# Reading a minibinder interface through its mutants

The target is a bacterial helix-turn-helix domain protein.

Target sequence: MSHRQELESARFAYDGLERVIHEKARLGILTSLATNAEGLRFAELKQLCALTDGNLNRHLRALAEAQLVVVDKVGEGRGSTTSVQLTEIGRQRFLEYLDELQRVVSDARPATQRLAPQS

Starting minibinder sequence: SNISLKELRNRLEESFETMMSDDENPRELVMALAAIQVLVYSMSFTPKDQKELVKILEKQKEINRKQGYTEQSEFLKKLIAALKKLIRRLAAQ

Predicted complex (target, then binder):
């Protein structure tokens, strides 16, 4: 009887695909912020991600609650604007999410693609 | 954590192979992942490595165009344009 297991336990659990990040609109938001280190205003983020006001607000609330972004009011009254930035913790967790998603892609490769002829 | 151009190139090679899949689901996933990784990780590259990344993408776009993978070639065209815009913005800082 073999004592060796070929596969690690929970290999396909993919725990690094954090639920708060694993959402199409939120990936667009996080990518936009990761590529704009000074942050983005609400209107800019809405345009880049093609979101409605309500949907963007809902996503930003969830991301801020998870400490991935900071949402600041700038100015006052009717002239106020909202600015959004990725936190240092948010950047780190987003990069870890990308690493885990790459592992999903690698695990899904057909074996024939990995056995390309040499001669 | 950040990755090198060498590691990103390896990941992109896997994505490029899968982009030529008939199955839309894995193709869409790898196209999205490739775009995100190109834009996000290039932020930490030197200007030399950023230019090399552009060359990698342009080479693959032409391969896909010549082989008739039109959707994948158009995706790469858009991604290359976005990356060049990002590089230009970073250089102005």
């Amino acid at each position: 009887m073999s004592h060796r297991q070929e596969l690690e336990s929970a290999r396909f659990a993919y725990d690094g695909l954090e639920r708060v990040i694993h959402e199409k609109a939120r990936l667009g938001i996080l990518t936009s912020l990761a590529t704009n280190a000074e942050g983005l205003r609400f209107a800019e983020l809405k345009q880049l991600c093609a979101l409605t006001d309500g949907n963007l607000n809902r996503h930003l609330r969830a991301l801020a609650e998870a400490q991935l972004v900071v949402v600041d009011k700038v100015g006052e009254g009717r002239g106020s604007t909202t600015s959004v930035q990725l936190t240092e913790i948010g950047r780190q967790r987003f990069l870890e999410y990308l690493d885990e998603l790459q592992r999903v892609v690698s695990d899904a490769r057909p074996a024939t693609q990995r056995l390309a002829p040499q001669s | 954590s950040n990755i090198s151009l060498k590691e990103l190139r390896n990941r992109l090679e896997e994505s490029f192979e899968t982009m030529m899949s008939d199955d839309e689901n894995p193709r869409e996933l790898v196209m999205a992942l490739a775009a995100i990784q190109v834009l996000v990780y290039s932020m930490s590259f030197t200007p030399k490595d950023q230019k090399e990344l552009v060359k990698i993408l342009e080479k693959q776009k032409e391969i896909n165009r010549k082989q008739g993978y039109t959707e994948q070639s158009e995706f790469l065209k858009k991604l290359i344009a976005a990356l060049k815009k990002l590089i230009r913005r970073l250089a102005a800082q």

All structures and binding effects here are computed rather than measured.

## Around the target's Thr35

What verdict describes the effect on binding of p.Arg89Glu in the binder?

Prediction: Decline, and a steep one. In the starting design, our parent sequence, Arg89 on helix 4 hydrogen-bonds to the target's Asn36 and the backbone of its Thr35. The mutant has no reliable bound structure. Glutamate is shorter, oppositely charged and unable to donate hydrogen bonds as arginine does, any of which could matter.

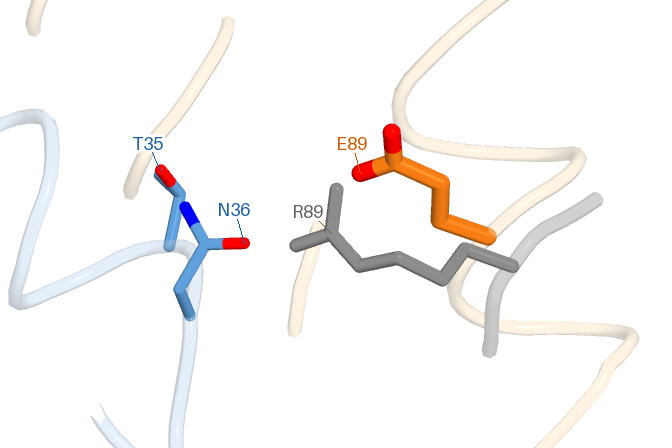
Binder mutation p.Arg89Glu beside target Thr35 and Asn36, with the old side chain gray, the new one orange and target residues blue. Here and below, any dashes link polar atoms that lie close in one sampled model; some don't hold up in repeat predictions, and the text doesn't count them.

Where does p.Met43Val belong: stronger binder, weaker binder or no change?

Prediction: Much weaker binder. Met43, on binder helix 2, rests against target Thr35, and with valine there the binder cannot be placed with confidence. A short, branched side chain may lack the reach of methionine, and it also suits a helix less well.

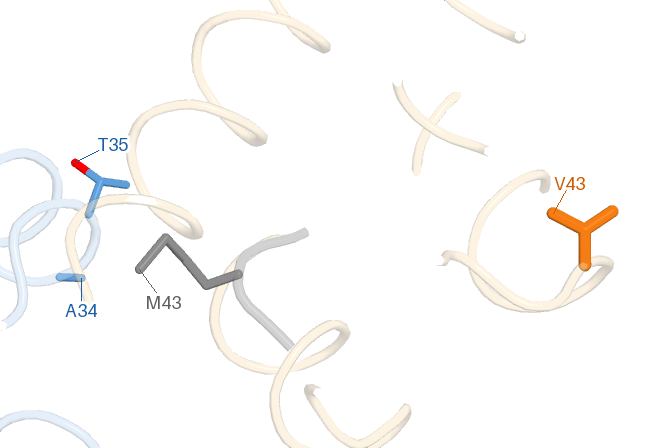
The p.Met43Val mutant laid onto the parent's pose, with target Ala34 and Thr35.

## Helix 2 and its flanking helices

Is p.Asn2Ile/Leu33Thr/Leu86Tyr/Arg89Gln a gain-of-binding mutant?

Prediction: No, it loses binding heavily. In the parent, Leu33 on helix 2 nestles against target Leu101, Gln102 and Val105. The binder's Leu86 and Arg89 engage target Thr35, while its loop residue Asn2 grazes target Leu95. Small, polar threonine seems ill suited to a largely hydrophobic patch, but no dependable complex emerges and the mutations cannot be judged separately.

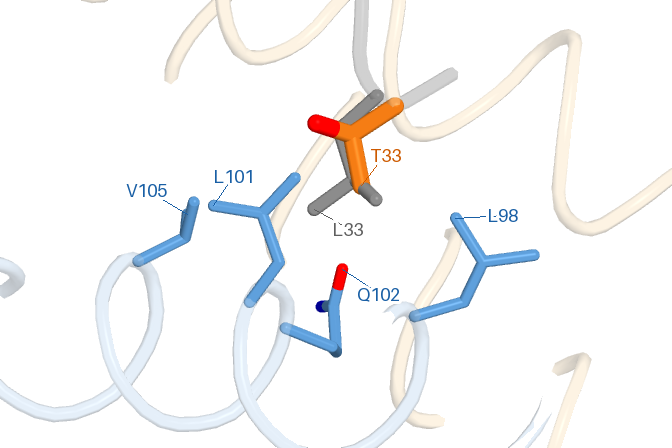
Mutation p.Leu33Thr with target Leu98, Leu101, Gln102 and Val105.

What follows from p.Leu39Tyr?

Prediction: Decline, by a wide margin. Leu39 on binder helix 2 only brushes target Thr35, yet the mutant has no convincing bound arrangement. So faint a contact does not explain the result, though the aromatic ring might crowd the interface or the binder's own fold.

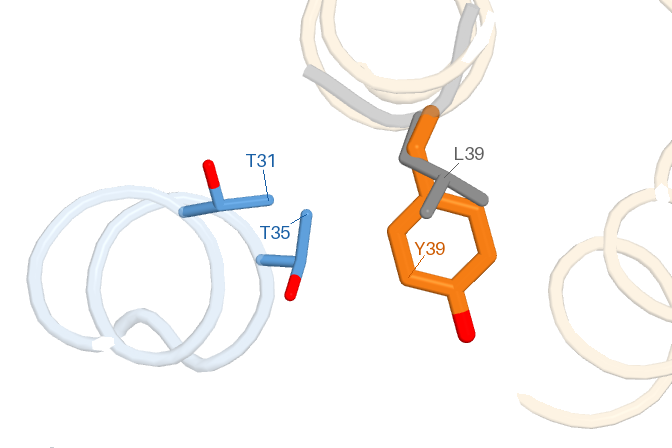
Mutation p.Leu39Tyr near target Thr31 and Thr35.

Is p.Leu33Val/Lys59Glu/Lys84Arg/Arg89Lys stronger, weaker or unchanged?

Prediction: Far weaker, with its placement on the target uncertain. In the parent, Lys59 on helix 3 and Lys84 on helix 4 make no lasting target contact. Suspicion therefore falls on binder positions 33 and 89, where valine keeps the hydrophobicity and lysine the charge, but both lose reach.

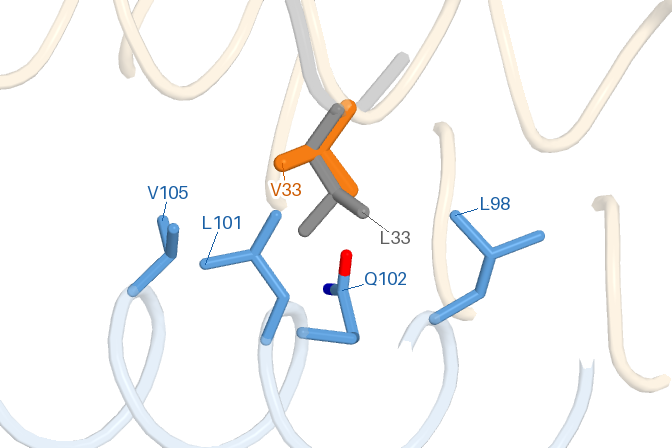
Mutation p.Leu33Val with target Leu98, Leu101, Gln102 and Val105.

Does p.Ser1Asn/Glu14Asp/Leu39His/Arg89Glu gain binding?

Prediction: No, it loses a great deal and yields no trustworthy complex. Glu14 on binder helix 1 had hydrogen-bonded to target Gln102 and Ser106 and formed a salt bridge with target Arg109, a network aspartate may be too short to span. The binder's Ser1 and Leu39 made only light contacts. Since p.Arg89Glu is damaging alone, the others need not be at fault.

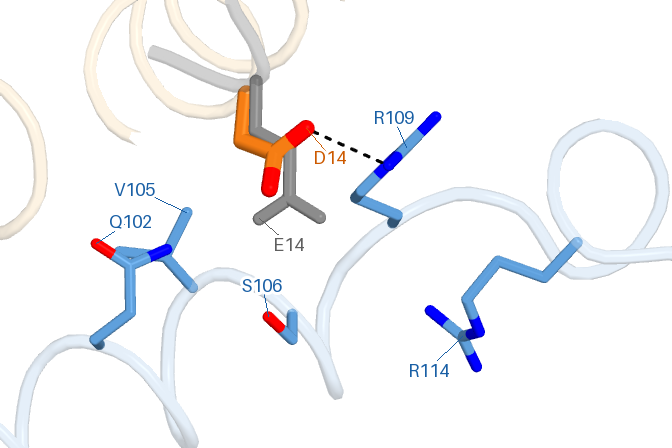
Mutation p.Glu14Asp with target Gln102, Val105, Ser106, Arg109 and Arg114.

## Helix 1

Which word sums up the effect of p.Thr18Val?

Prediction: Improvement, and a large one. Thr18 on binder helix 1 lightly touches target Arg109 and Gln113, whereas valine grazes target Val105 and Arg109. Elsewhere, binder Arg11 gains a backbone hydrogen bond with target Gln102, and binder Tyr41 loses its packing on target Leu98 and hydrogen bond to target Asp99. These shifts hardly explain the size of the gain, although replacing a hydroxyl with a methyl plausibly suits a hydrophobic neighbor. This mutant becomes the parent sequence.

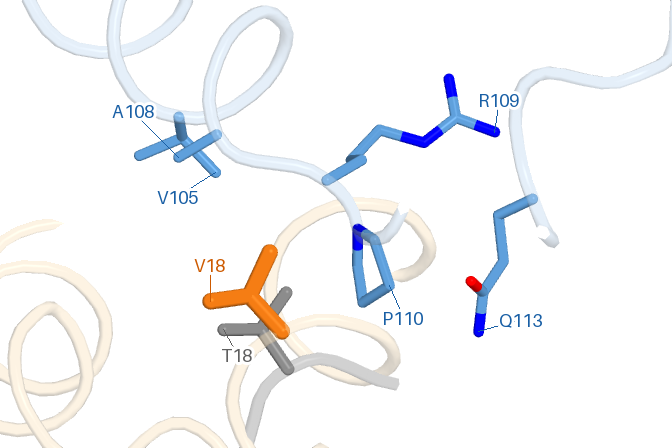
Mutation p.Thr18Val with target Val105, Ala108, Arg109, Pro110 and Gln113.

Which bin takes p.Arg11His: stronger, weaker or no change?

Prediction: Much weaker. Arg11 on binder helix 1 forms a salt bridge with target Asp99, besides its packing and backbone hydrogen bond with target Gln102. Histidine retains only the packing. Shorter and mostly uncharged, it is probably a poor partner for the aspartate.

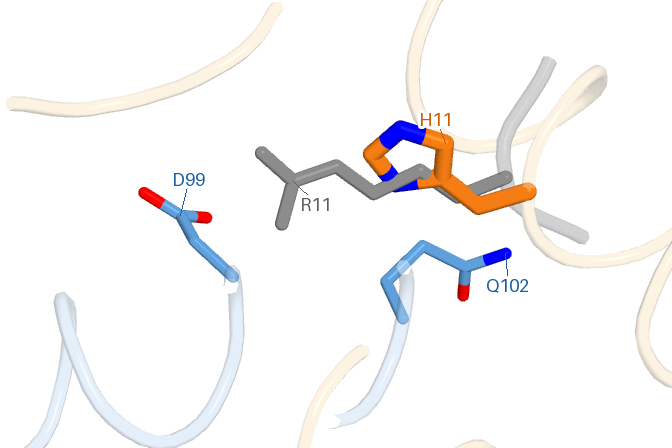
Mutation p.Arg11His beside target Asp99 and Gln102.

## Across the binding face

Should p.Glu17Asn/Leu29Met/Leu33Tyr/Arg89Asn count as a gain of binding?

Prediction: No, it is a large loss. The binder's new Tyr33 adds packing on target Leu98 and Val105 and hydrogen-bonds to target Leu98 and Gln102. However, binder positions 17, 29 and 89 all disengage, giving up the salt bridge to target Arg109, packing on target Leu101 and hydrogen bonds to target Thr35 and Asn36. Richer contacts at one position apparently cannot offset the losses around it.

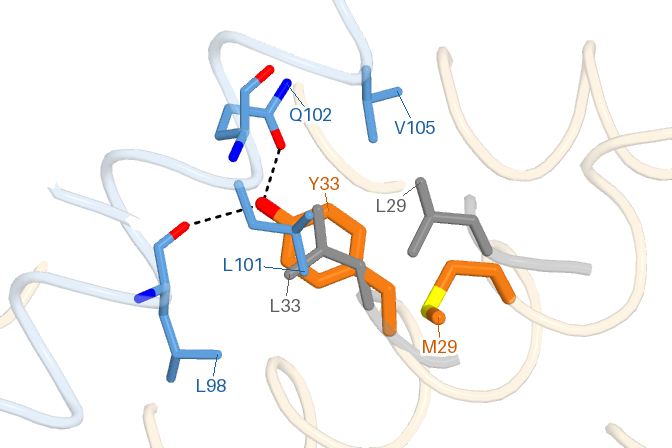
Mutations p.Leu29Met/Leu33Tyr with target Leu98, Leu101, Gln102 and Val105.

What is the verdict on p.Tyr41His/Met43Tyr/Leu86Asn/Arg89His?

Prediction: Decline, a severe one. Binder Tyr43 keeps the packing on target Thr35 and adds a hydrogen bond to the backbone of target Ala37, while position 86 remains marginal. But binder His41 only skims target Leu95, where tyrosine had packed, and binder His89 trades arginine's hydrogen bonds for a faint touch on target Asn36. The histidines may simply fall short.

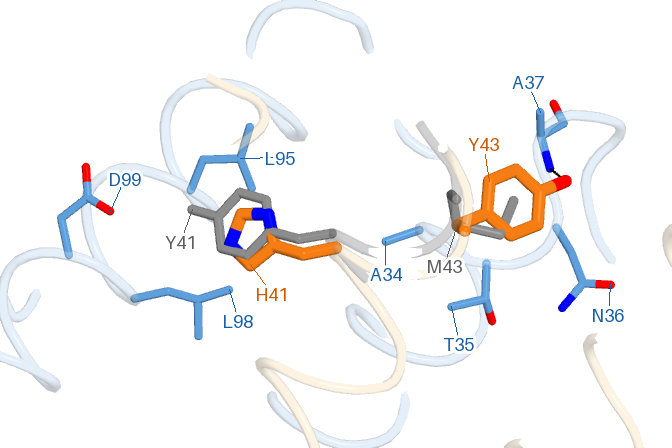
Mutations p.Tyr41His/Met43Tyr with target Ala34, Thr35, Asn36, Ala37, Leu95, Leu98 and Asp99.

Does p.Arg88Ala make a stronger binder, a weaker one or neither?

Prediction: Essentially no change. Neither arginine nor alanine at this helix 4 position keeps contact with the target, which likely explains why it tolerates a substitution despite adjoining binder Arg89. The mutation is not carried forward.

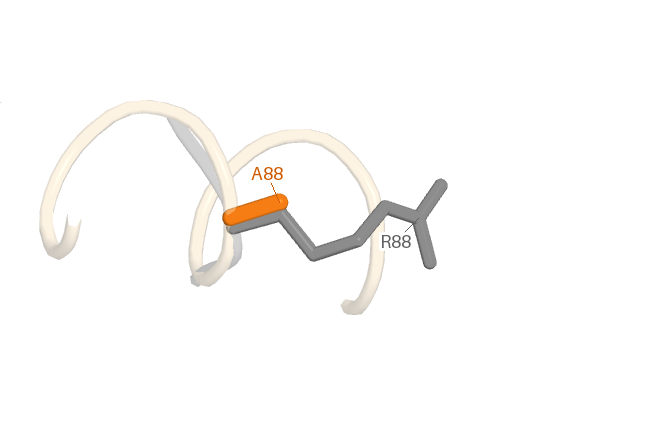
Mutation p.Arg88Ala, with no target residue near enough to draw.

Is binding gained with p.Glu14Ser/Glu17Ser/Leu33Met/Leu39Met?

Prediction: No, much is lost. Both binder glutamates had formed salt bridges with target Arg109. In their place, Ser14 hydrogen-bonds to that arginine and Ser17 to target Gln113. Binder Met33 keeps leucine's contacts and adds target Val105, position 39 stays peripheral, and binder Ile36 loses target Phe94. The missing charge pairing is a likely cause, though it is not tested alone.

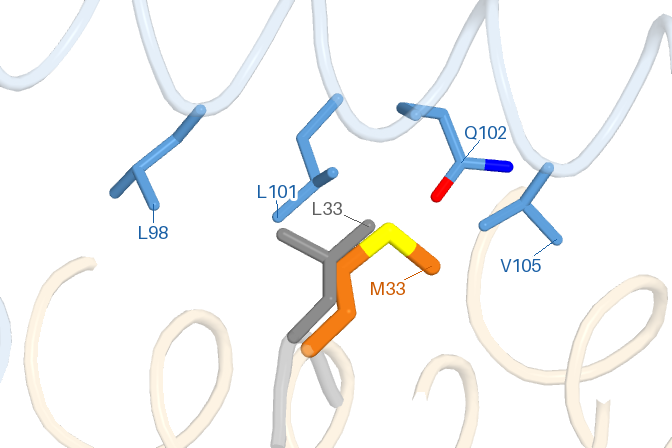
Mutation p.Leu33Met with target Leu98, Leu101, Gln102 and Val105.

## The middle of helix 2

What verdict fits p.Gln37Arg/Thr46Ser/Lys59Glu/Asn64Phe?

Prediction: Decline, a sharp one, with no credible bound structure. Of these binder residues, only Gln37 steadily touches the target, lying against its Leu98 and hydrogen-bonding to its Gln102. Arginine may fit that space poorly, but the loop mutation at 46 and the helix 3 mutations at 59 and 64 could also contribute.

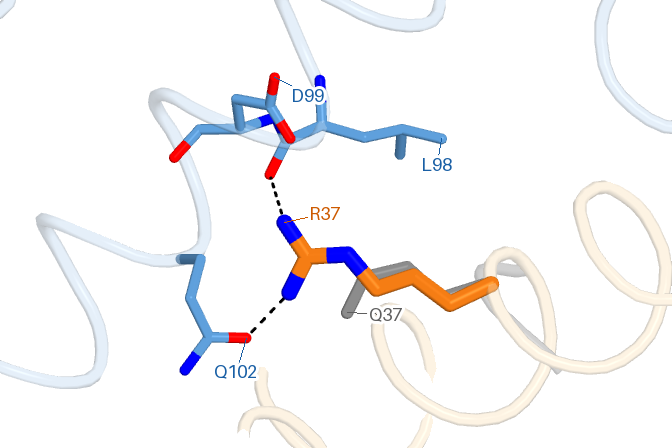
Mutation p.Gln37Arg with target Leu98, Asp99 and Gln102.

How would you sort p.Asn10Arg/Pro26Ala/Val30Ala/Ile36Ser: stronger, weaker or unchanged?

Prediction: Stronger. Binder Ile36 had packed against target Phe94 and Leu98, while serine instead hydrogen-bonds to target Thr31. Binder Ala30 keeps valine's contact with target Val105, binder Ala26 brushes target Ala108, and position 10 stays out of contact. The binder's Val18 and Leu29 now pack on target Val105, and its Leu33 on target Leu98, although some other packing is lost. Smaller side chains may let the helices settle differently, but no single mutation can claim the credit. All four enter the parent sequence.

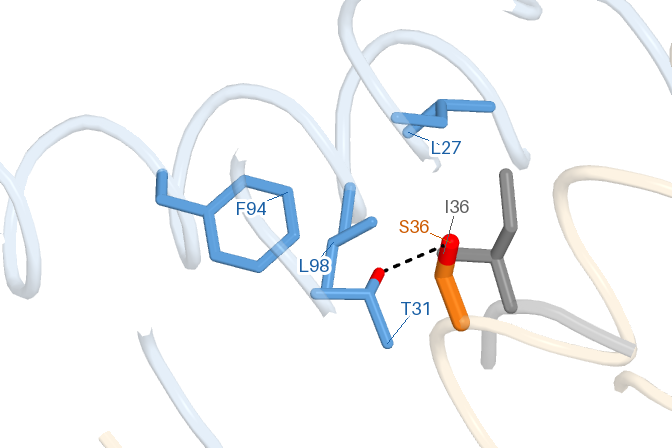
Mutation p.Ile36Ser with target Leu27, Thr31, Phe94 and Leu98.

Would you call p.Arg11His/Leu29Asn/Ser36Met/Val40His a gain-of-binding mutant?

Prediction: No, it loses binding. Binder Met36 exchanges serine's hydrogen bond for packing on target Leu27, Thr31, Phe94 and Leu98. Binder position 29 shifts from target Val105 to Leu101, and position 40 from target Thr31 to Leu95, while the binder's Leu33, Gln37 and Tyr41 each lose some packing. Binder His11 again lacks the salt bridge to target Asp99, which may account for part of the drop.

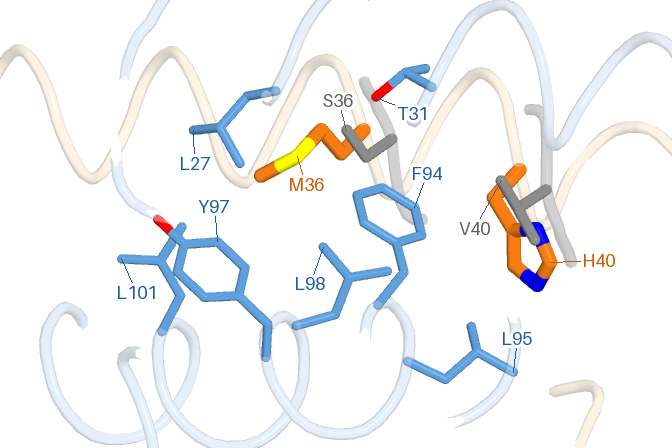
Mutations p.Ser36Met/Val40His with target residues including Leu27, Thr31, Phe94, Leu95 and Leu98.

How does p.Gln37Lys affect binding?

Prediction: Decline, and a large one. Lysine still hydrogen-bonds to target Gln102 but loses glutamine's packing on target Leu98. Binder Tyr41 also loses that leucine, and binder Arg11 its backbone hydrogen bond, although the binder's Leu29 and Ser36 gain packing. Together with the earlier Arg37 mutant, this suggests that a long, positive side chain is unwelcome here.

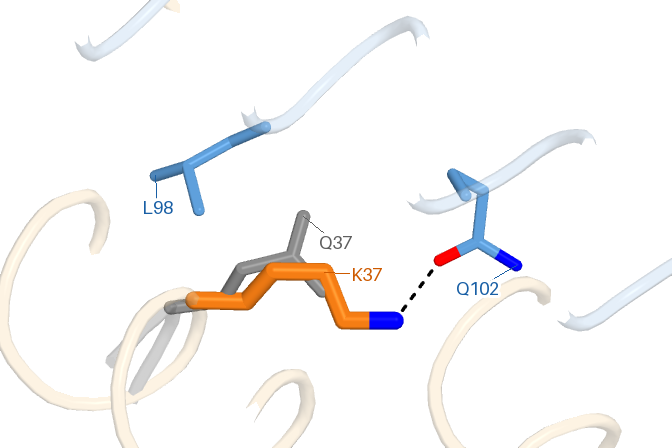
Mutation p.Gln37Lys beside target Leu98 and Gln102.

## The whole interface

The best design carries p.Asn10Arg/Thr18Val/Pro26Ala/Val30Ala/Ile36Ser and is predicted to bind far better than the starting sequence.

Final sequence: SNISLKELRRRLEESFEVMMSDDENARELAMALAASQVLVYSMSFTPKDQKELVKILEKQKEINRKQGYTEQSEFLKKLIAALKKLIRRLAAQ

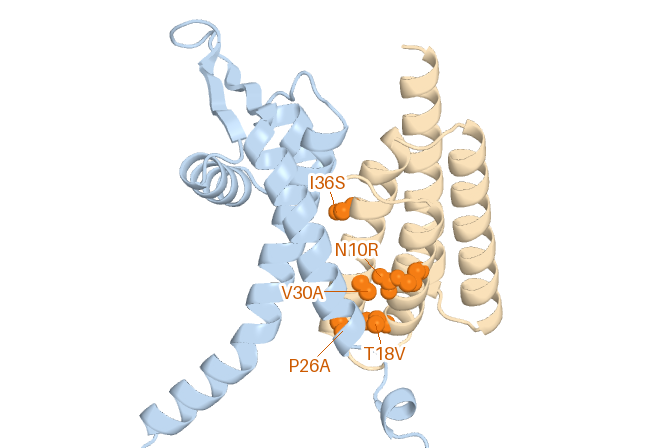
The final complex, with the target pale blue, the binder pale orange and side chains that differ from the start as orange spheres.

What, then, does this target want? At the center, the predictions favor a largely hydrophobic helix 2. Binder Leu29, Ala30, Leu33 and Tyr41 together cover target Leu95, Leu98, Leu101 and Val105, with the binder's neutral Gln37 bonding to target Gln102. Small residues at binder positions 30 and 36 are favored as part of a combination.

On helix 1, the predictions favor valine over threonine at 18, positive Arg11 opposite target Asp99, and acidic Glu14 and Glu17 near target Arg109, though the glutamates are only ever changed alongside other residues. Around target Thr35, they favor the binder's long, flexible Met43 and its hydrogen-bond donor Arg89.

In the binder, the predictions argue against charge reversal at 89, histidine at 11, positive charge at 37, tyrosine at 39 and valine at 43. Every mutant replacing Leu33 also fares badly, always in company with other mutations. New contacts are not enough in these models when established salt bridges and hydrogen bonds are given up along the way.